# Reading a minibinder interface on a PIN domain protein

The target is a PIN domain-containing protein from Verrucomicrobiota, possibly one domain of a longer chain. Its binding site spans helices and loops, mixing nonpolar and charged side chains.

Target sequence: MATYLADTNLLLRLADPASPQHPIATQALAGLLARSDEVYLTPQNFIEFWAVATRPVNANGFGWTSERTAKEVAELQERFPLLPDSPEIFTRWQELVKQLPIHGKRVHDARLVAVSQAHAMEHLITFNTSDFVAFGSVVSLIDPHSLVNAPGE

Starting minibinder, 88 residues: DEDEESDKKYRYLKRQALRIFLMLQELGYEIGDKDEKKKKIIEELAEEVEELLKELNKAKKKDNGEDIEKIKEKIKELEEAAKKIKKN

Every structure and outcome here is a model's prediction, and none was measured in a laboratory. Each candidate is built from and compared with the template, the best design so far. Mutated residues are always the binder's.

## The face of binder helix 1

What follows from Arg11 to Asn, Leu22 to Ser and Leu53 to His? Arg11 forms a salt bridge with target Glu38, Leu22 rests against target Thr26, Leu29 and Ala30, and Leu53 meets target Arg79.

Prediction: Binding is reduced, and the model cannot place the binder reliably. Losing charge or nonpolar surface could be responsible, but the mutations cannot be judged separately.

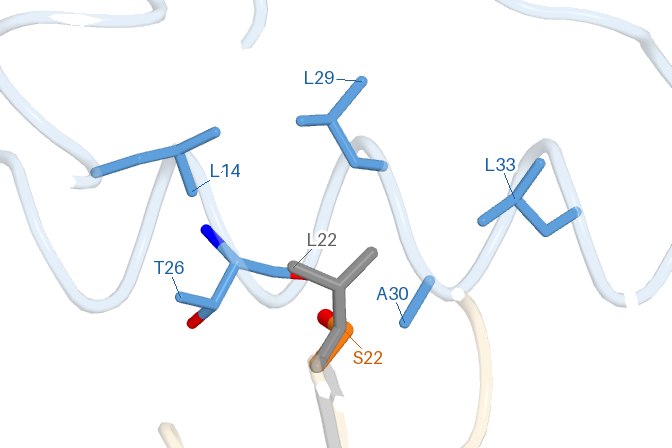
Leu22 to Ser, overlaid on the template's pose near target Thr26, Leu29 and Ala30, with the old side chain gray, the new one orange and target residues blue. These views use one predicted model apiece and draw its polar contacts as dashes; some don't hold up in repeat predictions, and the text doesn't count them.

What does Lys8 to Ala do, given that Lys8 has no lasting target contact?

Prediction: Binding is essentially unchanged, and the template stays. Ala8 also makes no lasting contact, which probably explains the tolerance.

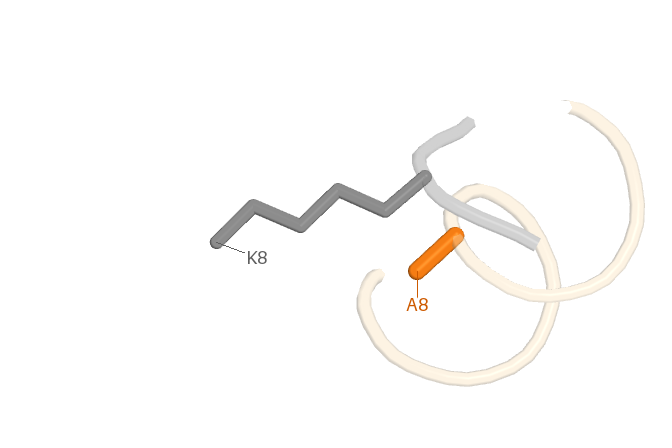
Lys8 to Ala, with no target residue near enough to show.

How does Leu22 to Tyr fare, where the leucine lies against target Thr26, Leu29 and Ala30?

Prediction: Predicted binding is reduced, with no dependable pose. The larger ring and its polar hydroxyl may fit this mostly nonpolar spot poorly.

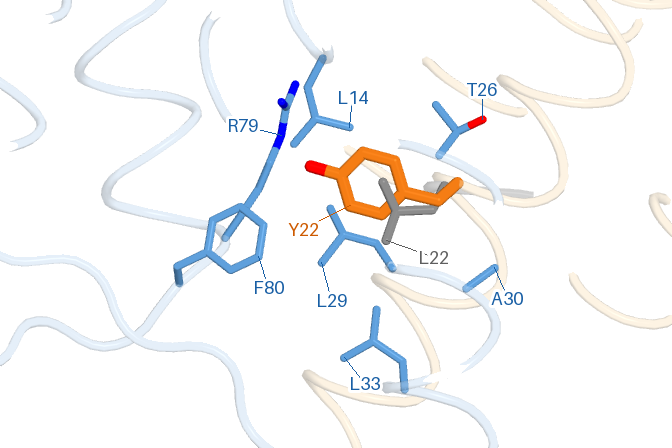
Leu22 to Tyr beside target Thr26, Leu29, Ala30 and Leu33.

What about Leu18 to Gly, at a position touching target Leu33, Arg79 and Phe80?

Prediction: Binding is reduced, and the binder's placement becomes uncertain. Glycine probably leaves the hydrophobic patch uncovered and may loosen the helix.

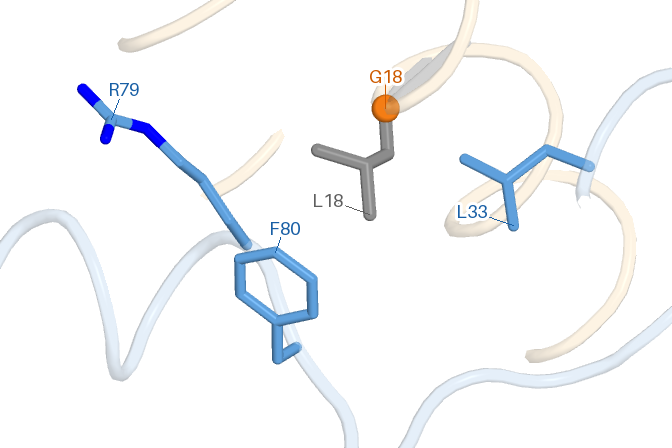
Leu18 to Gly, overlaid on the template's pose near target Leu33, Arg79 and Phe80.

What happens with Glu26 to Trp, when Glu26 hydrogen-bonds to target Gln27?

Prediction: Predicted binding stays about level, so the template is retained. Trp26 leans on target Pro23 and Gln27, perhaps offsetting the lost hydrogen bond with added surface.

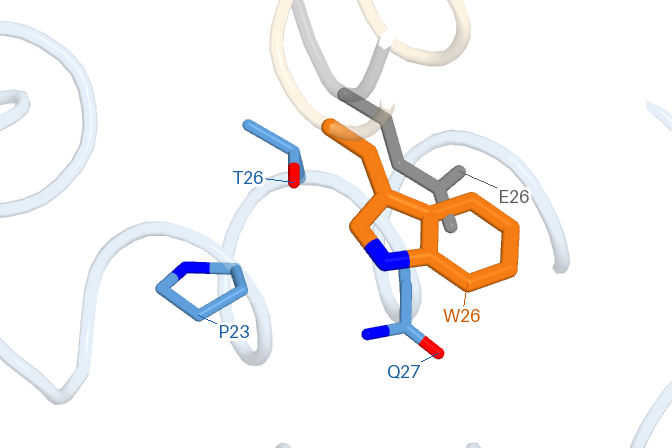
Glu26 to Trp beside target Pro23, Thr26 and Gln27.

## Around target Glu38 and Arg79

What is the effect of Lys14 to Arg, where the lysine only grazes target Glu78?

Prediction: Binding is greatly improved, and this becomes the template. Arg14 forms a salt bridge with target Glu38 and lies against Pro81, while binder Arg15 adds contact with Glu38. The charge is the same, so arginine's reach and broad guanidinium group probably make the difference.

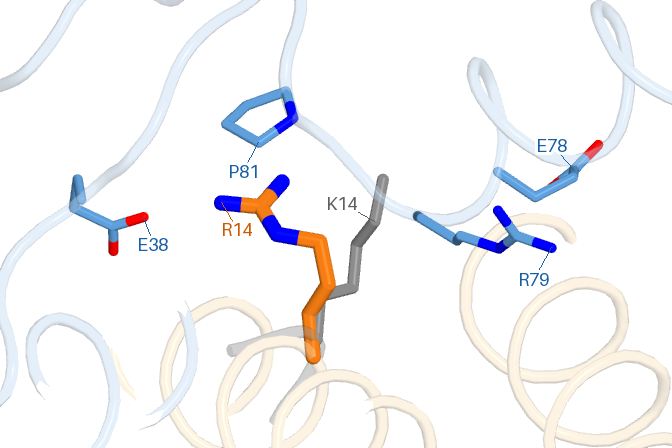
Lys14 to Arg among target Glu38, Glu78, Arg79 and Pro81.

How does Glu50 to Arg turn out? On binder helix 2, Glu50 pairs with target Arg79 but also sits against the like-charged Glu75.

Prediction: The reversal leaves predicted binding reduced. Arg50 still touches Glu75, but now puts positive charge beside Arg79. Pairing with Arg79 seems to matter more than escaping Glu75.

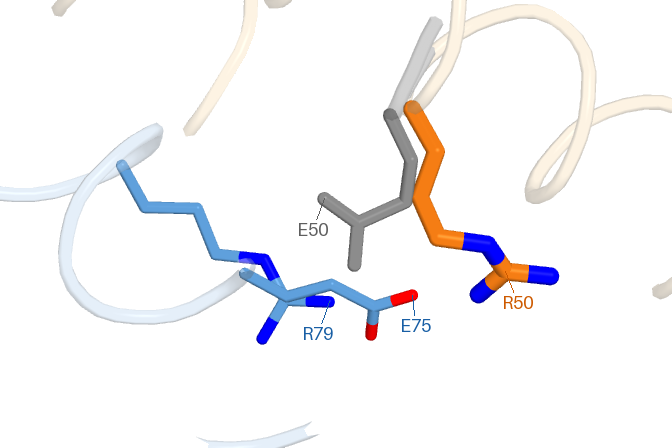
Glu50 to Arg near target Glu75 and Arg79.

What comes of Leu18 to Val, where the leucine meets target Leu33, Arg79 and Phe80?

Prediction: Binding is improved, and Val18 enters the template. It keeps the same partners, while binder Arg19 gains contact with target Ala30 and binder Leu53 loses Arg79. A shorter side chain may let the helix settle better while still covering the patch, as glycine cannot.

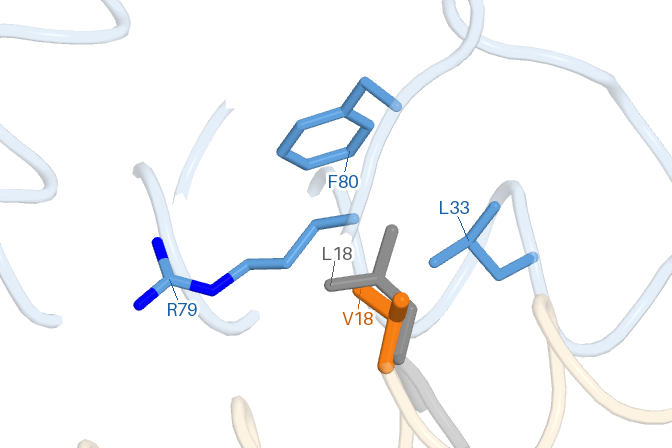
Leu18 to Val against target Leu33, Arg79 and Phe80.

What results from Arg11 to Tyr, Arg14 to Val, Phe21 to Trp and Lys54 to Tyr? Both arginines pair with target Glu38, Arg14 also touches Pro81, Phe21 contacts Arg79, and Lys54 contacts Glu78.

Prediction: Predicted binding is sharply reduced, and no trustworthy pose emerges. Removing those salt bridges is a plausible cause, though the bulky aromatics may contribute.

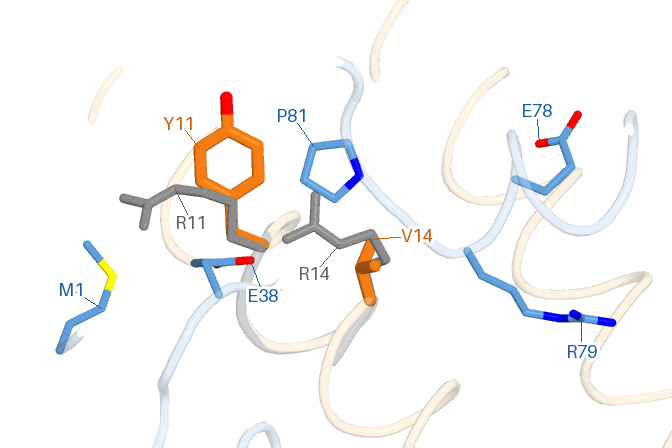
Arg11 to Tyr and Arg14 to Val, overlaid on the template's pose near target Glu38 and Pro81.

And Val18 to Ile, Phe21 to Glu, Gln25 to Asn and Lys54 to Pro? Val18 touches target Leu33, Arg79 and Phe80, Phe21 meets Arg79, Gln25 brushes His22 and Thr26, and Lys54 meets Glu78.

Prediction: Binding is greatly reduced. Glu21 gains a salt bridge with target Arg79, but Ile18 misses Phe80, and binder Arg14 loses Glu38 and Pro81. Proline may also distort helix 2, although no single cause is isolated.

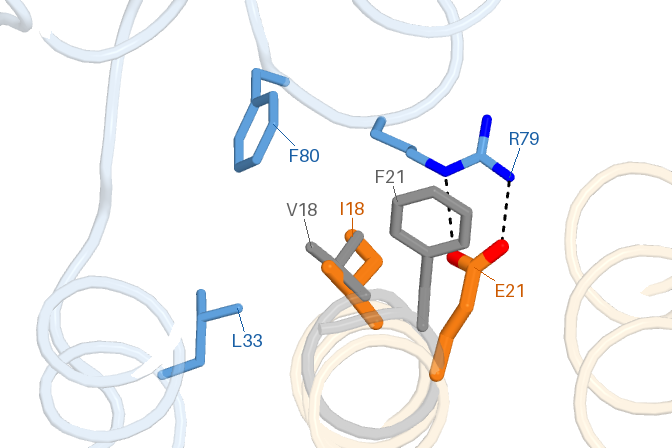
Val18 to Ile and Phe21 to Glu near target Leu33, Arg79 and Phe80.

## Along the target helix from Thr26 to Ala34

What do Arg19 to Val, Met23 to Arg and Glu26 to Asp do together? Arg19 lies against target Ala30 and Ala34, Met23 has no lasting contact, and Glu26 hydrogen-bonds to Gln27.

Prediction: Predicted binding is improved, and all three carry forward. Val19 contacts target Leu33 and Ala34, Arg23 skims Ala30 and Ala34, and Asp26 hydrogen-bonds to both Thr26 and Gln27. Better nonpolar matching and the added hydrogen bond could each help.

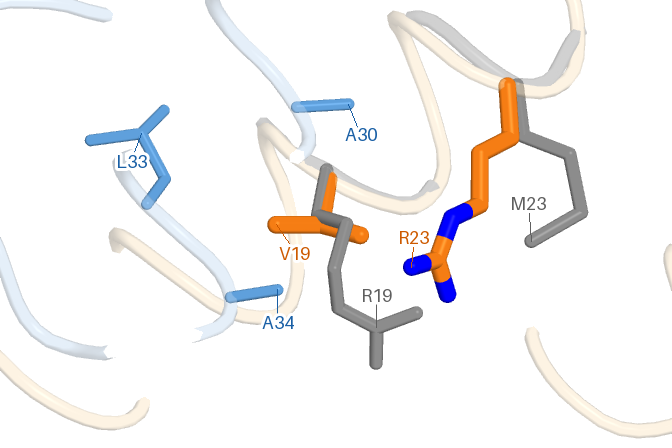
Arg19 to Val and Met23 to Arg beside target Ala30, Leu33 and Ala34.

What follows from Arg15 to Lys, Val19 to Glu, Gln25 to Asn and Glu50 to Lys? Arg15 touches target Leu33 and Ser36 and pairs with Glu38. Val19 meets Leu33 and Ala34, Gln25 grazes His22 and Thr26, and Glu50 pairs with Arg79 beside Glu75.

Prediction: Binding is strongly reduced, leaving the pose unresolved. Possible causes include an acid facing nonpolar surface, a positive charge facing Arg79, and the loss of arginine's reach.

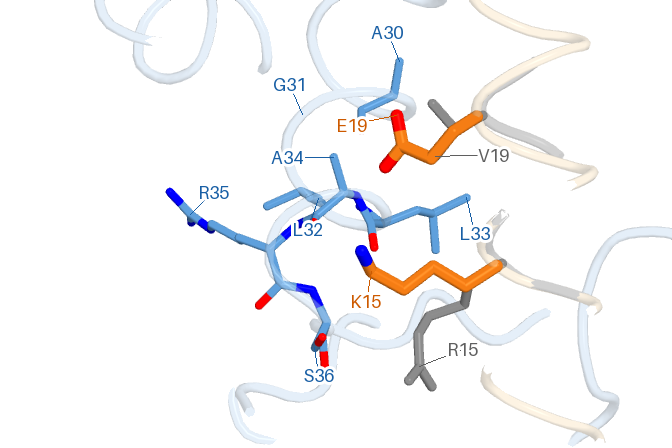
Arg15 to Lys and Val19 to Glu, overlaid on the template's pose near target Leu33, Ala34 and Ser36.

How does Arg15 to Ala fare alone, given that Arg15 touches target Leu33 and Ser36 and pairs with Glu38?

Prediction: Predicted binding is reduced. Ala15 makes no lasting contact, and although binder Arg11 picks up a salt bridge with Glu38, that apparently cannot replace Arg15's combination of charge and packing.

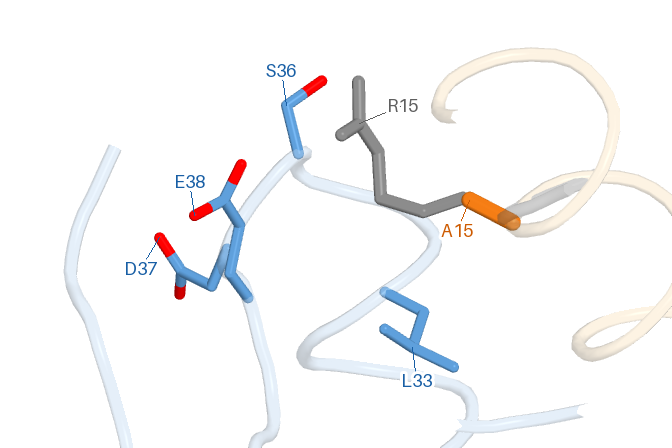
Arg15 to Ala near target Leu33, Ser36, Asp37 and Glu38.

## Across both binder helices

What is the result of Phe21 to Leu, Gln25 to Met, Glu50 to Asp and Lys61 to Arg? Phe21 contacts target Arg79, Gln25 brushes His22 and Thr26, Glu50 pairs with Arg79 beside Glu75, and Lys61 has no lasting contact.

Prediction: Binding is improved, making this the template. Met25 reaches target Leu14, Leu21 and Asp50 keep their predecessors' partners, and Arg61 remains uninvolved. Binder Leu53 also regains Arg79. Added nonpolar contact may explain the gain, but the credit cannot be divided.

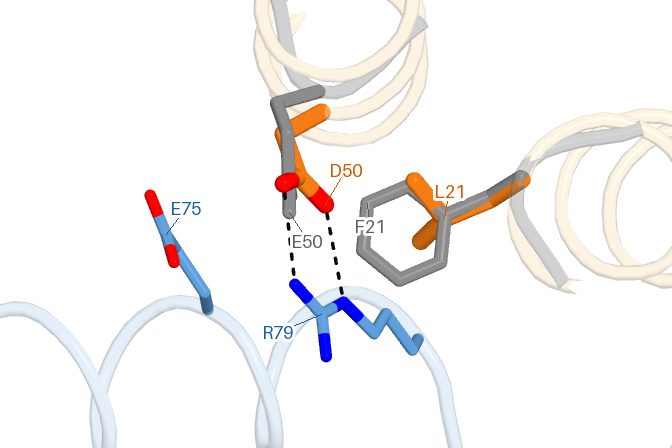
Glu50 to Asp and Phe21 to Leu near target Glu75 and Arg79.

What happens with Arg11 to Gln, Arg15 to Phe, Arg23 to Tyr and Asp50 to Glu? Arg11 grazes target Glu38, Arg15 pairs with it while touching Leu33 and Ser36, Arg23 skims Ala30, and Asp50 pairs with Arg79 beside Glu75.

Prediction: Predicted binding is greatly reduced, and the binder adopts a different pose. Gln11 meets target Arg35, Phe15 meets Ala34, Tyr23 has no lasting contact, and Glu50 still pairs with Arg79. Losing Arg15's salt bridge may contribute to the shift.

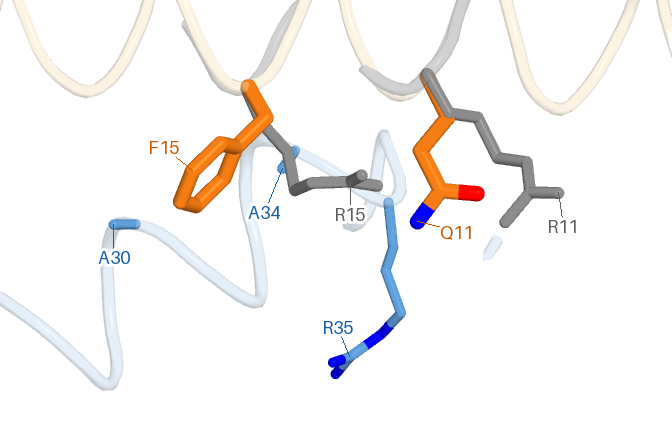
Arg15 to Phe and Arg11 to Gln near target Ala30, Ala34 and Arg35, with the old binder overlaid on the new pose.

## What the target wants

The best design is the template that gained Leu21, Met25, Asp50 and Arg61. Its interface is confidently modelled, and its predicted binding is greatly improved over the start.

Final sequence: DEDEESDKKYRYLRRQAVVILLRLMDLGYEIGDKDEKKKKIIEELAEEVDELLKELNKAKRKDNGEDIEKIKEKIKELEEAAKKIKKN

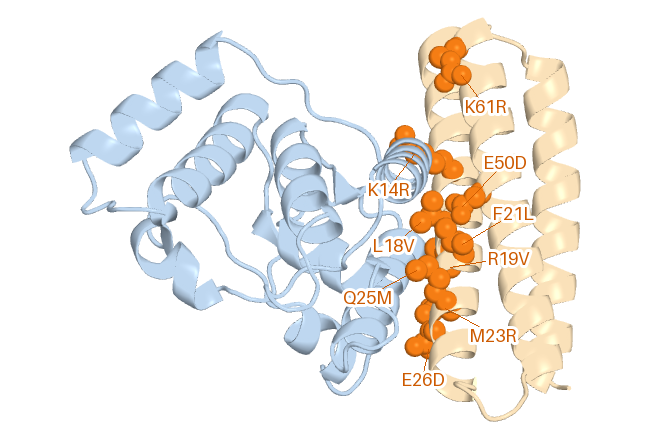
The final complex, with the target pale blue, the binder pale orange and side chains that differ from the start as orange spheres.

The predictions favor arginines at binder positions 14 and 15, both pairing with target Glu38. They also favor modest nonpolar side chains along helix 1: Val18 against target Leu33, Arg79 and Phe80, and Leu22 against Leu14, Leu29 and Ala30. An acid at position 50 suits target Arg79 despite nearby Glu75.

Binder Val19, Leu21, Met25 and Asp26 fit this surface too, though they are supported only in combination. Binder Tyr29 and Asn57 contact the target but are untested, while position 8 tolerates alanine and position 26 tryptophan.

The predictions argue against glycine at 18, tyrosine at 22, positive charge at 50 and giving up either Arg14 or Arg15.